The target was Cupin, from Betaproteobacteria, possibly represented by a single domain.

Target sequence: MTTQGFVASHAKDARFERGLRSFFEYRDLGIHEATQGRVAAHVIRAAGGAAFLSQPHLHRTAFQLVYVLKGWIEFEYEGQGVVRLEAGSCVYQPPGIRHQELGHSDNVELFEVVLPGDFKTEEVSSVNP

Starting nanobody, numbered sequentially along the chain: DVQLVESGGGLVQAGGSLRLSCAASGFTFSDERMYWGRQAPGKGREWVSGIGPDGNGIAYASSVKGRFTISRDNAKNTLYLQMNNLKPEDTALYYCVKIQFIRRGGTIVVPPIIYWGQGTQVTVSS

Folding the sequences together gives this model.
Amino acid sequence: MTTQGFVASHAKDARFERGLRSFFEYRDLGIHEATQGRVAAHVIRAAGGAAFLSQPHLHRTAFQLVYVLKGWIEFEYEGQGVVRLEAGSCVYQPPGIRHQELGHSDNVELFEVVLPGDFKTEEVSSVNP
Amino acid sequence: DVQLVESGGGLVQAGGSLRLSCAASGFTFSDERMYWGRQAPGKGREWVSGIGPDGNGIAYASSVKGRFTISRDNAKNTLYLQMNNLKPEDTALYYCVKIQFIRRGGTIVVPPIIYWGQGTQVTVSS
Repeated sequence: MTTQGFVASHAKDARFERGLRSFFEYRDLGIHEATQGRVAAHVIRAAGGAAFLSQPHLHRTAFQLVYVLKGWIEFEYEGQGVVRLEAGSCVYQPPGIRHQELGHSDNVELFEVVLPGDFKTEEVSSVNP
Repeated sequence: DVQLVESGGGLVQAGGSLRLSCAASGFTFSDERMYWGRQAPGKGREWVSGIGPDGNGIAYASSVKGRFTISRDNAKNTLYLQMNNLKPEDTALYYCVKIQFIRRGGTIVVPPIIYWGQGTQVTVSS
């Protein structure tokens, strides 16, 4: 019998899976299942290679937080310009903020928390309308 | 004084190739991530590619992936863009770009300074 709503995920047991149309791999932390879809959380790392999805886009979220564990990643954000996030950096991405990844280091690792755990991503024509 | 001087643009038929160069001065080139941007007629500027100081962290816009190759020669302070299989939609003014981040402690993020060169024109005829 499993305790509902409790989960522990240990790095020594981690499994990373490649995201759809992404140059990133995702380690599911069990939060989506434990919260019945209210929250998702992942460790995200570079899958190798040089390519990335560089279309400007937005997420239809209520909350999204990204914390950099290793390396660096750069985004251009609507109204904020270019932000380089390095190990120890944290960004709060407000609902619907337009952004575009400009690149990342080969060793980048991120921790991400998002609400709701299932959300839409929409491509847009530009970061700044 | 940061200077970014692009060259190598021109008129080329669809399917052709061009190699762009950017001569950089006024900063320590080997310490900096460098970028190519472009602006097509009647459109806003868009990012094309980026490359880290040691040649790592390479990124491409999806529209150019597999056709364009960014590279750098730190001994010559020069950034390159090899453009193959050119298409009419690649017609644009191409810019070499450097970003200077201004760091402050705490929660206040100071906008960076973005340096754009004057650009080199690429025109792809069908």

All structures and binding outcomes described here came from computational prediction, and none was measured.

## Candidate 1

The CDR1 change p.Tyr35Gly scored below the starting design, which remained the incumbent. Tyr35 had formed a hydrogen bond with target Glu74. Glycine has no side chain to supply that bond, and the complex could no longer be modelled with confidence.

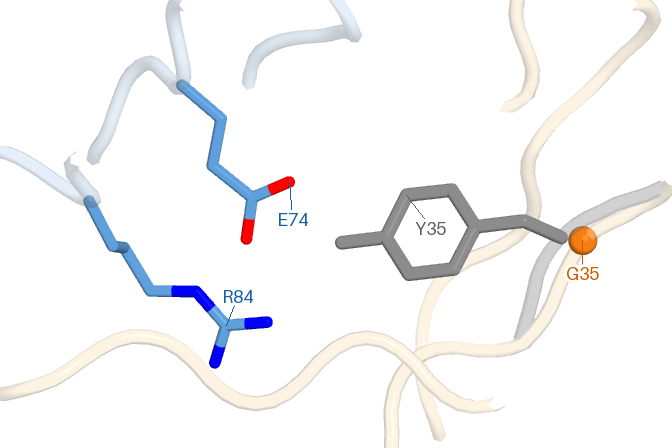
p.Tyr35Gly overlaid on the earlier pose near target Glu74 and Arg84, with the old side chain gray, the new orange and target residues blue. Throughout, dashed lines are the polar contacts of just the one model drawn; some don't hold up in repeat predictions, and the text doesn't count them.

## Candidate 2

In CDR2, p.Gly57Arg was predicted to diminish binding. Gly57 had only grazed target His104 and Asp106. Although arginine could in principle pair with an aspartate, no reliable pose emerged, perhaps because the site could not accommodate so long a side chain.

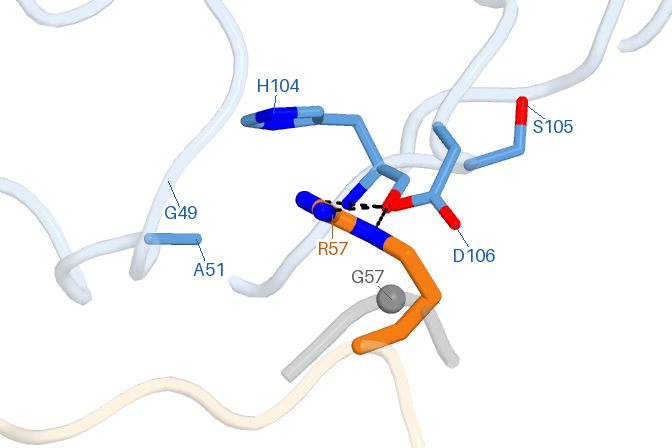
p.Gly57Arg with target Ala51, His104 and Asp106.

## Candidate 3

The change p.Tyr35Arg was inferior by the score. It replaced the hydroxyl bonded to target Glu74 with a flexible, positively charged group, and the binder's placement became uncertain. Charge complementarity alone apparently could not substitute for tyrosine.

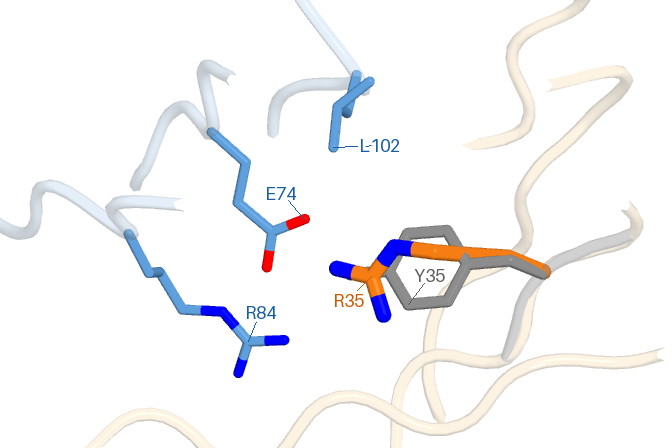
p.Tyr35Arg overlaid on the earlier pose, with target Glu74, Arg84 and Leu102.

## Candidate 4

The prediction for p.Tyr35Asn was that it would be harmful, and it yielded no dependable pose. Asparagine can donate hydrogen bonds but may have been too short to reach target Glu74. Together, the substitutions here suggested that tyrosine's rigid ring positioned its donor particularly well.

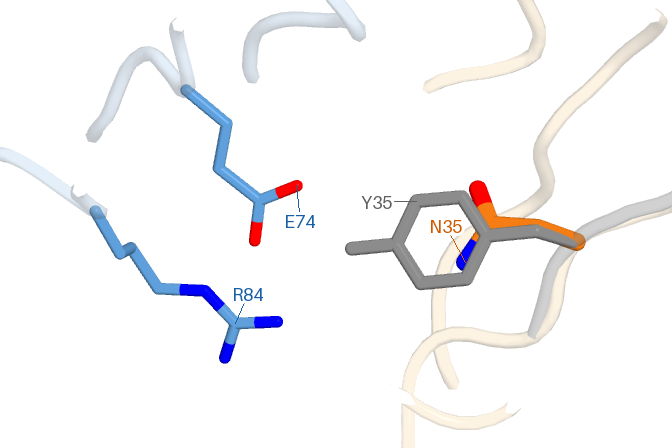
p.Tyr35Asn overlaid on the earlier pose, with target Glu74 and Arg84.

## Candidate 5

With p.Phe101His in CDR3, the nanobody scored below the incumbent. Phe101 had rested against target Val82 and Arg84, whereas the histidine variant could not be placed reliably. A smaller, more polar ring probably covered the valine and the arginine's hydrocarbon stem less well.

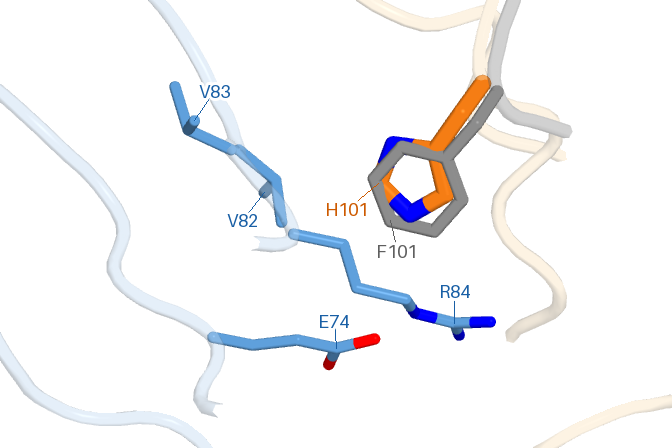
p.Phe101His overlaid on the earlier pose, with target Glu74, Val82, Val83 and Arg84.

## Candidate 6

Together, p.Arg33Ile and p.Gly57Asp were predicted to diminish binding. Arg33, in CDR1, had engaged the target in three ways: it lay against Trp72, formed a salt bridge with Glu74 and donated a hydrogen bond to the Leu102 backbone. Isoleucine can make neither polar interaction. The resulting pose was uncertain, and the effects of the two changes could not be separated.

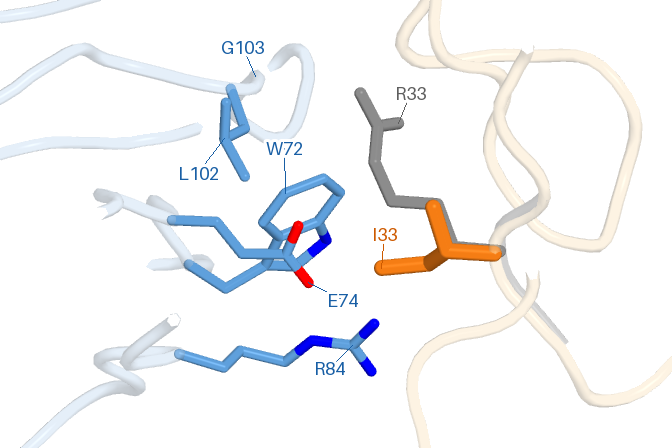
p.Arg33Ile overlaid on the earlier pose, with target Trp72, Glu74 and Leu102.

## Candidate 7

The pair p.Arg33Asn and p.Phe101Val was inferior by the score and gave no trustworthy pose. Asparagine lacked the charge that had paired with target Glu74, while valine offered less surface to target Val82 and Arg84. Either loss could have been responsible.

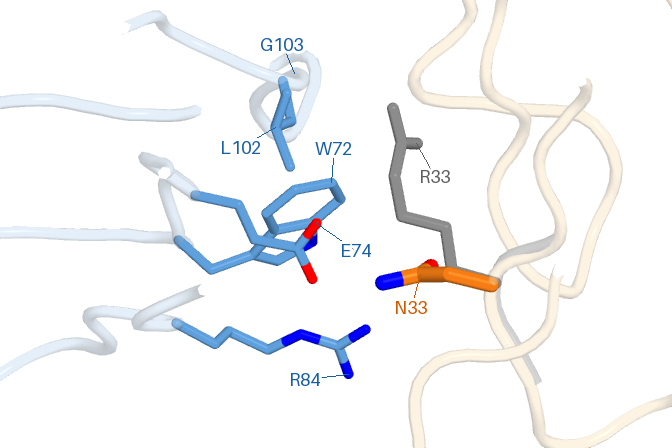
p.Arg33Asn overlaid on the earlier pose, with target Trp72, Glu74 and Arg84.

## Candidate 8

Combining p.Arg33Glu with p.Gly57Ser was predicted to be harmful. Reversing the charge at position 33 would be expected to turn attraction to target Glu74 into repulsion. With no reliable pose and two simultaneous changes, the serine's contribution remained unknown.

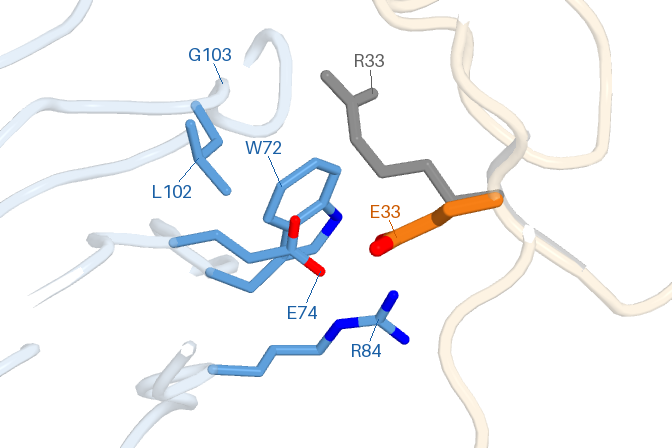
p.Arg33Glu overlaid on the earlier pose, with target Trp72, Glu74 and Leu102.

## Candidate 9

A design carrying p.Arg33Asn and p.Phe101Lys scored below the incumbent. Besides removing the salt bridge to target Glu74, it put a positive charge where the phenyl ring had met target Arg84. Both were plausible liabilities, but the modelled complex was too uncertain to distinguish them.

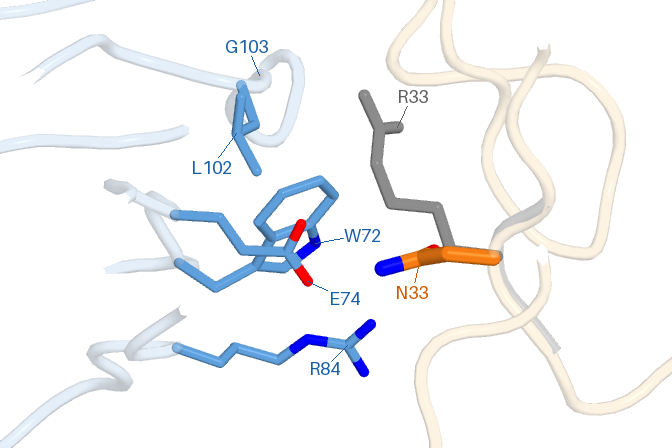
p.Arg33Asn, from the variant also carrying p.Phe101Lys, overlaid on the earlier pose with target Trp72, Glu74 and Arg84.

## Candidate 10

On its own, p.Arg33Leu was predicted to diminish binding. Leucine might have preserved nonpolar contact with target Trp72, but could bond to neither Glu74 nor the Leu102 backbone, and no convincing pose was found. This single change suggested that hydrophobic contact was insufficient at position 33.

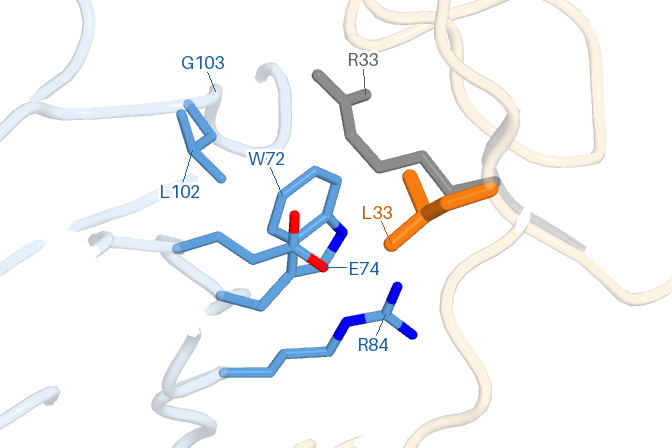
p.Arg33Leu overlaid on the earlier pose, with target Trp72, Glu74 and Leu102.

## Candidate 11

The CDR3 change p.Pro112Ser scored far above the starting design, and this candidate became the incumbent. Pro112 had simply leaned on target Val82, whereas Ser112 formed a hydrogen bond with that residue's backbone. Proline has no donor, while serine offers both a hydroxyl and a backbone NH. Satisfying a polar group on this target strand probably contributed to the gain.

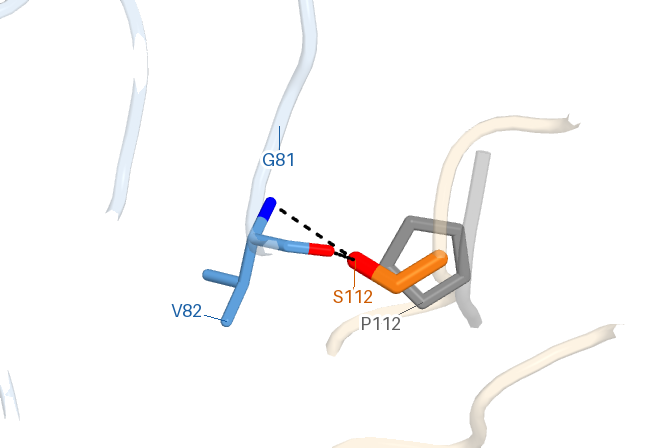
p.Pro112Ser with target Gly81 and Val82.

## Candidate 12

In CDR2, p.Asn56Asp and p.Gly57Ala together were predicted to boost binding, and both were carried forward. Asn56 had brushed target Asp106, while Asp56 made no persistent contact. Position 57 went from skimming target His104 and Asp106 to resting against Trp72. A methyl group on that aromatic ring was a plausible benefit, although neither change was tested alone.

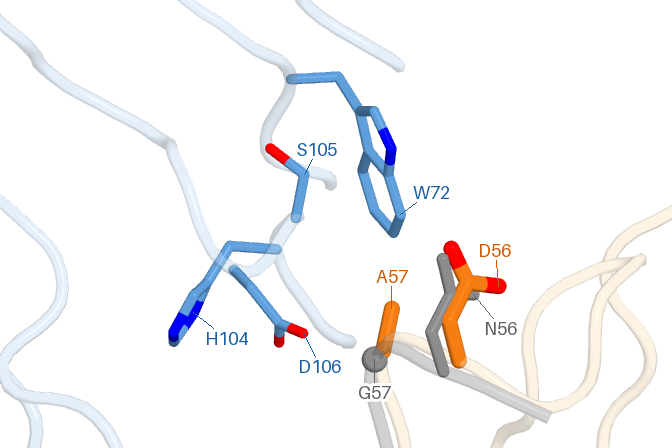
p.Gly57Ala and p.Asn56Asp with target Trp72, His104, Ser105 and Asp106.

## Candidate 13

The combination of p.Ala59Trp in CDR2 and p.Phe101Tyr scored about level with the incumbent and was not retained. Ala59 had contacted target Leu53; tryptophan instead met Phe52, Ser54 and Leu102 and hydrogen-bonded to the Leu102 backbone. Tyr101 kept contact with target Arg84 but lost Val82 and Val83.

The pose also shifted. Binder Tyr35, Trp47 and Ile58 gained contacts with target Leu102, Gln100 and Ala51, respectively. However, binder Ala57 left target Trp72, and binder Tyr60 lost its backbone hydrogen bonds to target Ala51 and Leu53. Gains and losses appeared to cancel.

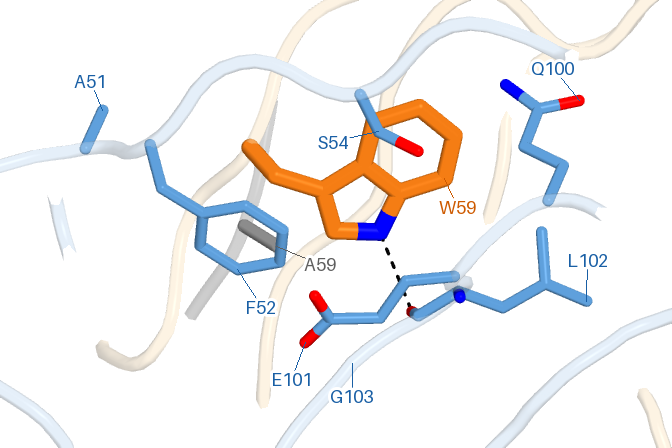
p.Ala59Trp with target Phe52, Ser54, Gln100 and Leu102.

## Candidate 14

The CDR3 change p.Arg103Lys was superior by the score and entered the incumbent. Arg103 had formed a salt bridge with target Glu86 in the starting design, but by this stage it had no stable target contact, and neither did lysine. The contacts therefore did not explain the improvement.

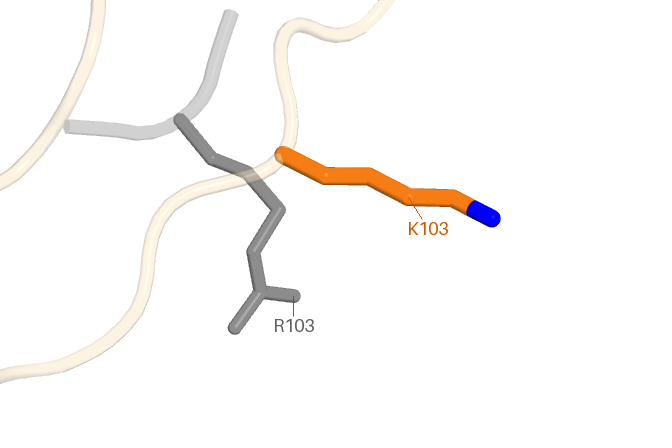
p.Arg103Lys, with no target residue near enough to be drawn.

## Candidate 15

Introducing p.Ala59Pro was predicted to be harmful, so alanine stayed. Proline kept alanine's contacts with target Phe52 and Leu53 and added Ala51. Its ring may have constrained the backbone unfavorably beside binder Tyr60, which paired with this target loop. Broader contact did not ensure a better prediction.

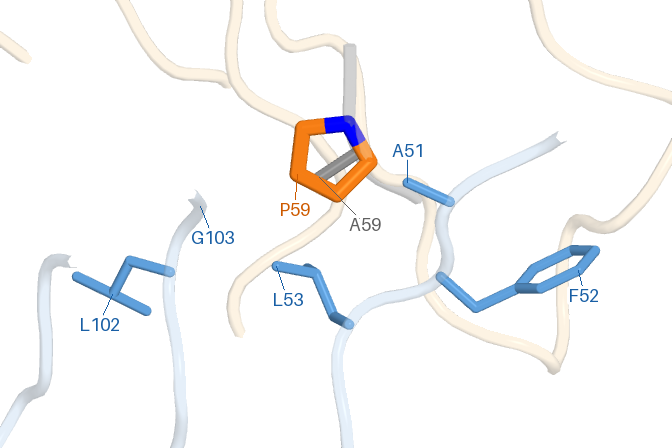
p.Ala59Pro with target Ala51, Phe52 and Leu53.

## Candidate 16

The CDR2 change p.Ile58Val was predicted to be harmless but offered no clear benefit, and it was not adopted. Ile58 had lightly touched target Ala51, while Val58 formed a backbone-to-backbone hydrogen bond with it. Either branched side chain seemed acceptable.

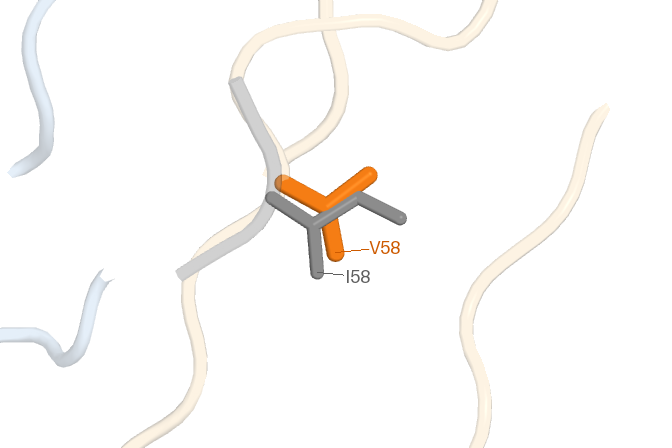
p.Ile58Val, with no target residue near enough to be drawn.

## Candidate 17

With p.Ile99Leu in CDR3, the design scored far below the incumbent, which was kept. Both residues lay against target Val82, so the contacts did not account for the large drop. Isoleucine branches nearer the backbone and may have fitted better or supported the CDR3 conformation.

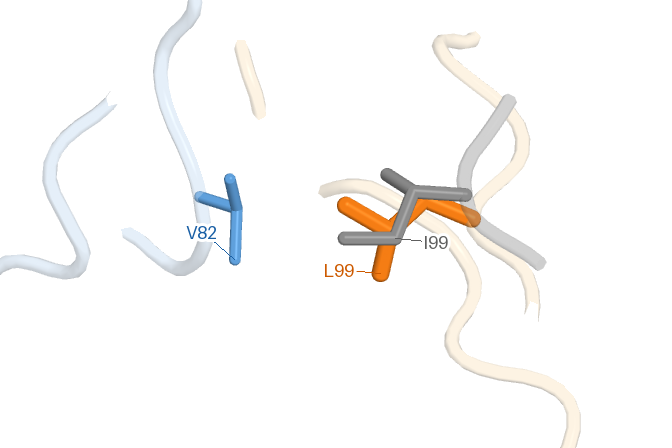
p.Ile99Leu with target Val82.

## Design and interface preferences

The best design was candidate 14, which carried p.Asn56Asp, p.Gly57Ala, p.Arg103Lys and p.Pro112Ser. It scored far above the starting nanobody, and its interface was predicted with confidence.

Final sequence: DVQLVESGGGLVQAGGSLRLSCAASGFTFSDERMYWGRQAPGKGREWVSGIGPDGDAIAYASSVKGRFTISRDNAKNTLYLQMNNLKPEDTALYYCVKIQFIKRGGTIVVPSIIYWGQGTQVTVSS

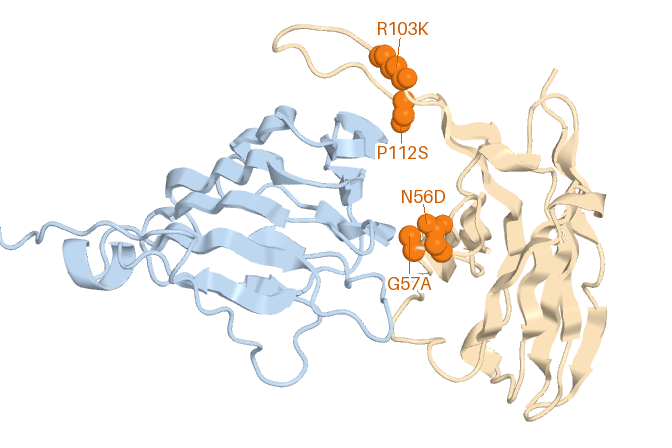
The final complex, with the target pale blue, the binder pale orange and side chains differing from the start as orange spheres.

The predictions favored a polar anchor around target Glu74, with a salt bridge from binder Arg33 and a hydrogen bond from binder Tyr35. Arg33 also reached target Trp72 and the Leu102 backbone, and every design that replaced it fared worse, despite its proximity to the like-charged target Arg84.

Around target Val82, the preferred binder residues were isoleucine at 99, phenylalanine at 101 and serine at 112, whose new hydrogen bond accompanied the largest predicted gain. Small side chains suited CDR2, with Ala57 on target Trp72 and Ala59 on target Phe52 and Leu53. Framework contacts, not varied directly, completed the interface: binder Trp47 with target Glu76 and Leu102, binder Tyr60 with the target Leu53 backbone, and binder Ser62 with target Gln55.

The predictions argued against replacing Arg33 or Tyr35, and against arginine at 57, proline at 59, leucine at 99 and histidine at 101. Overall, they favored well-placed hydrogen-bond donors and closely fitting nonpolar side chains over added bulk.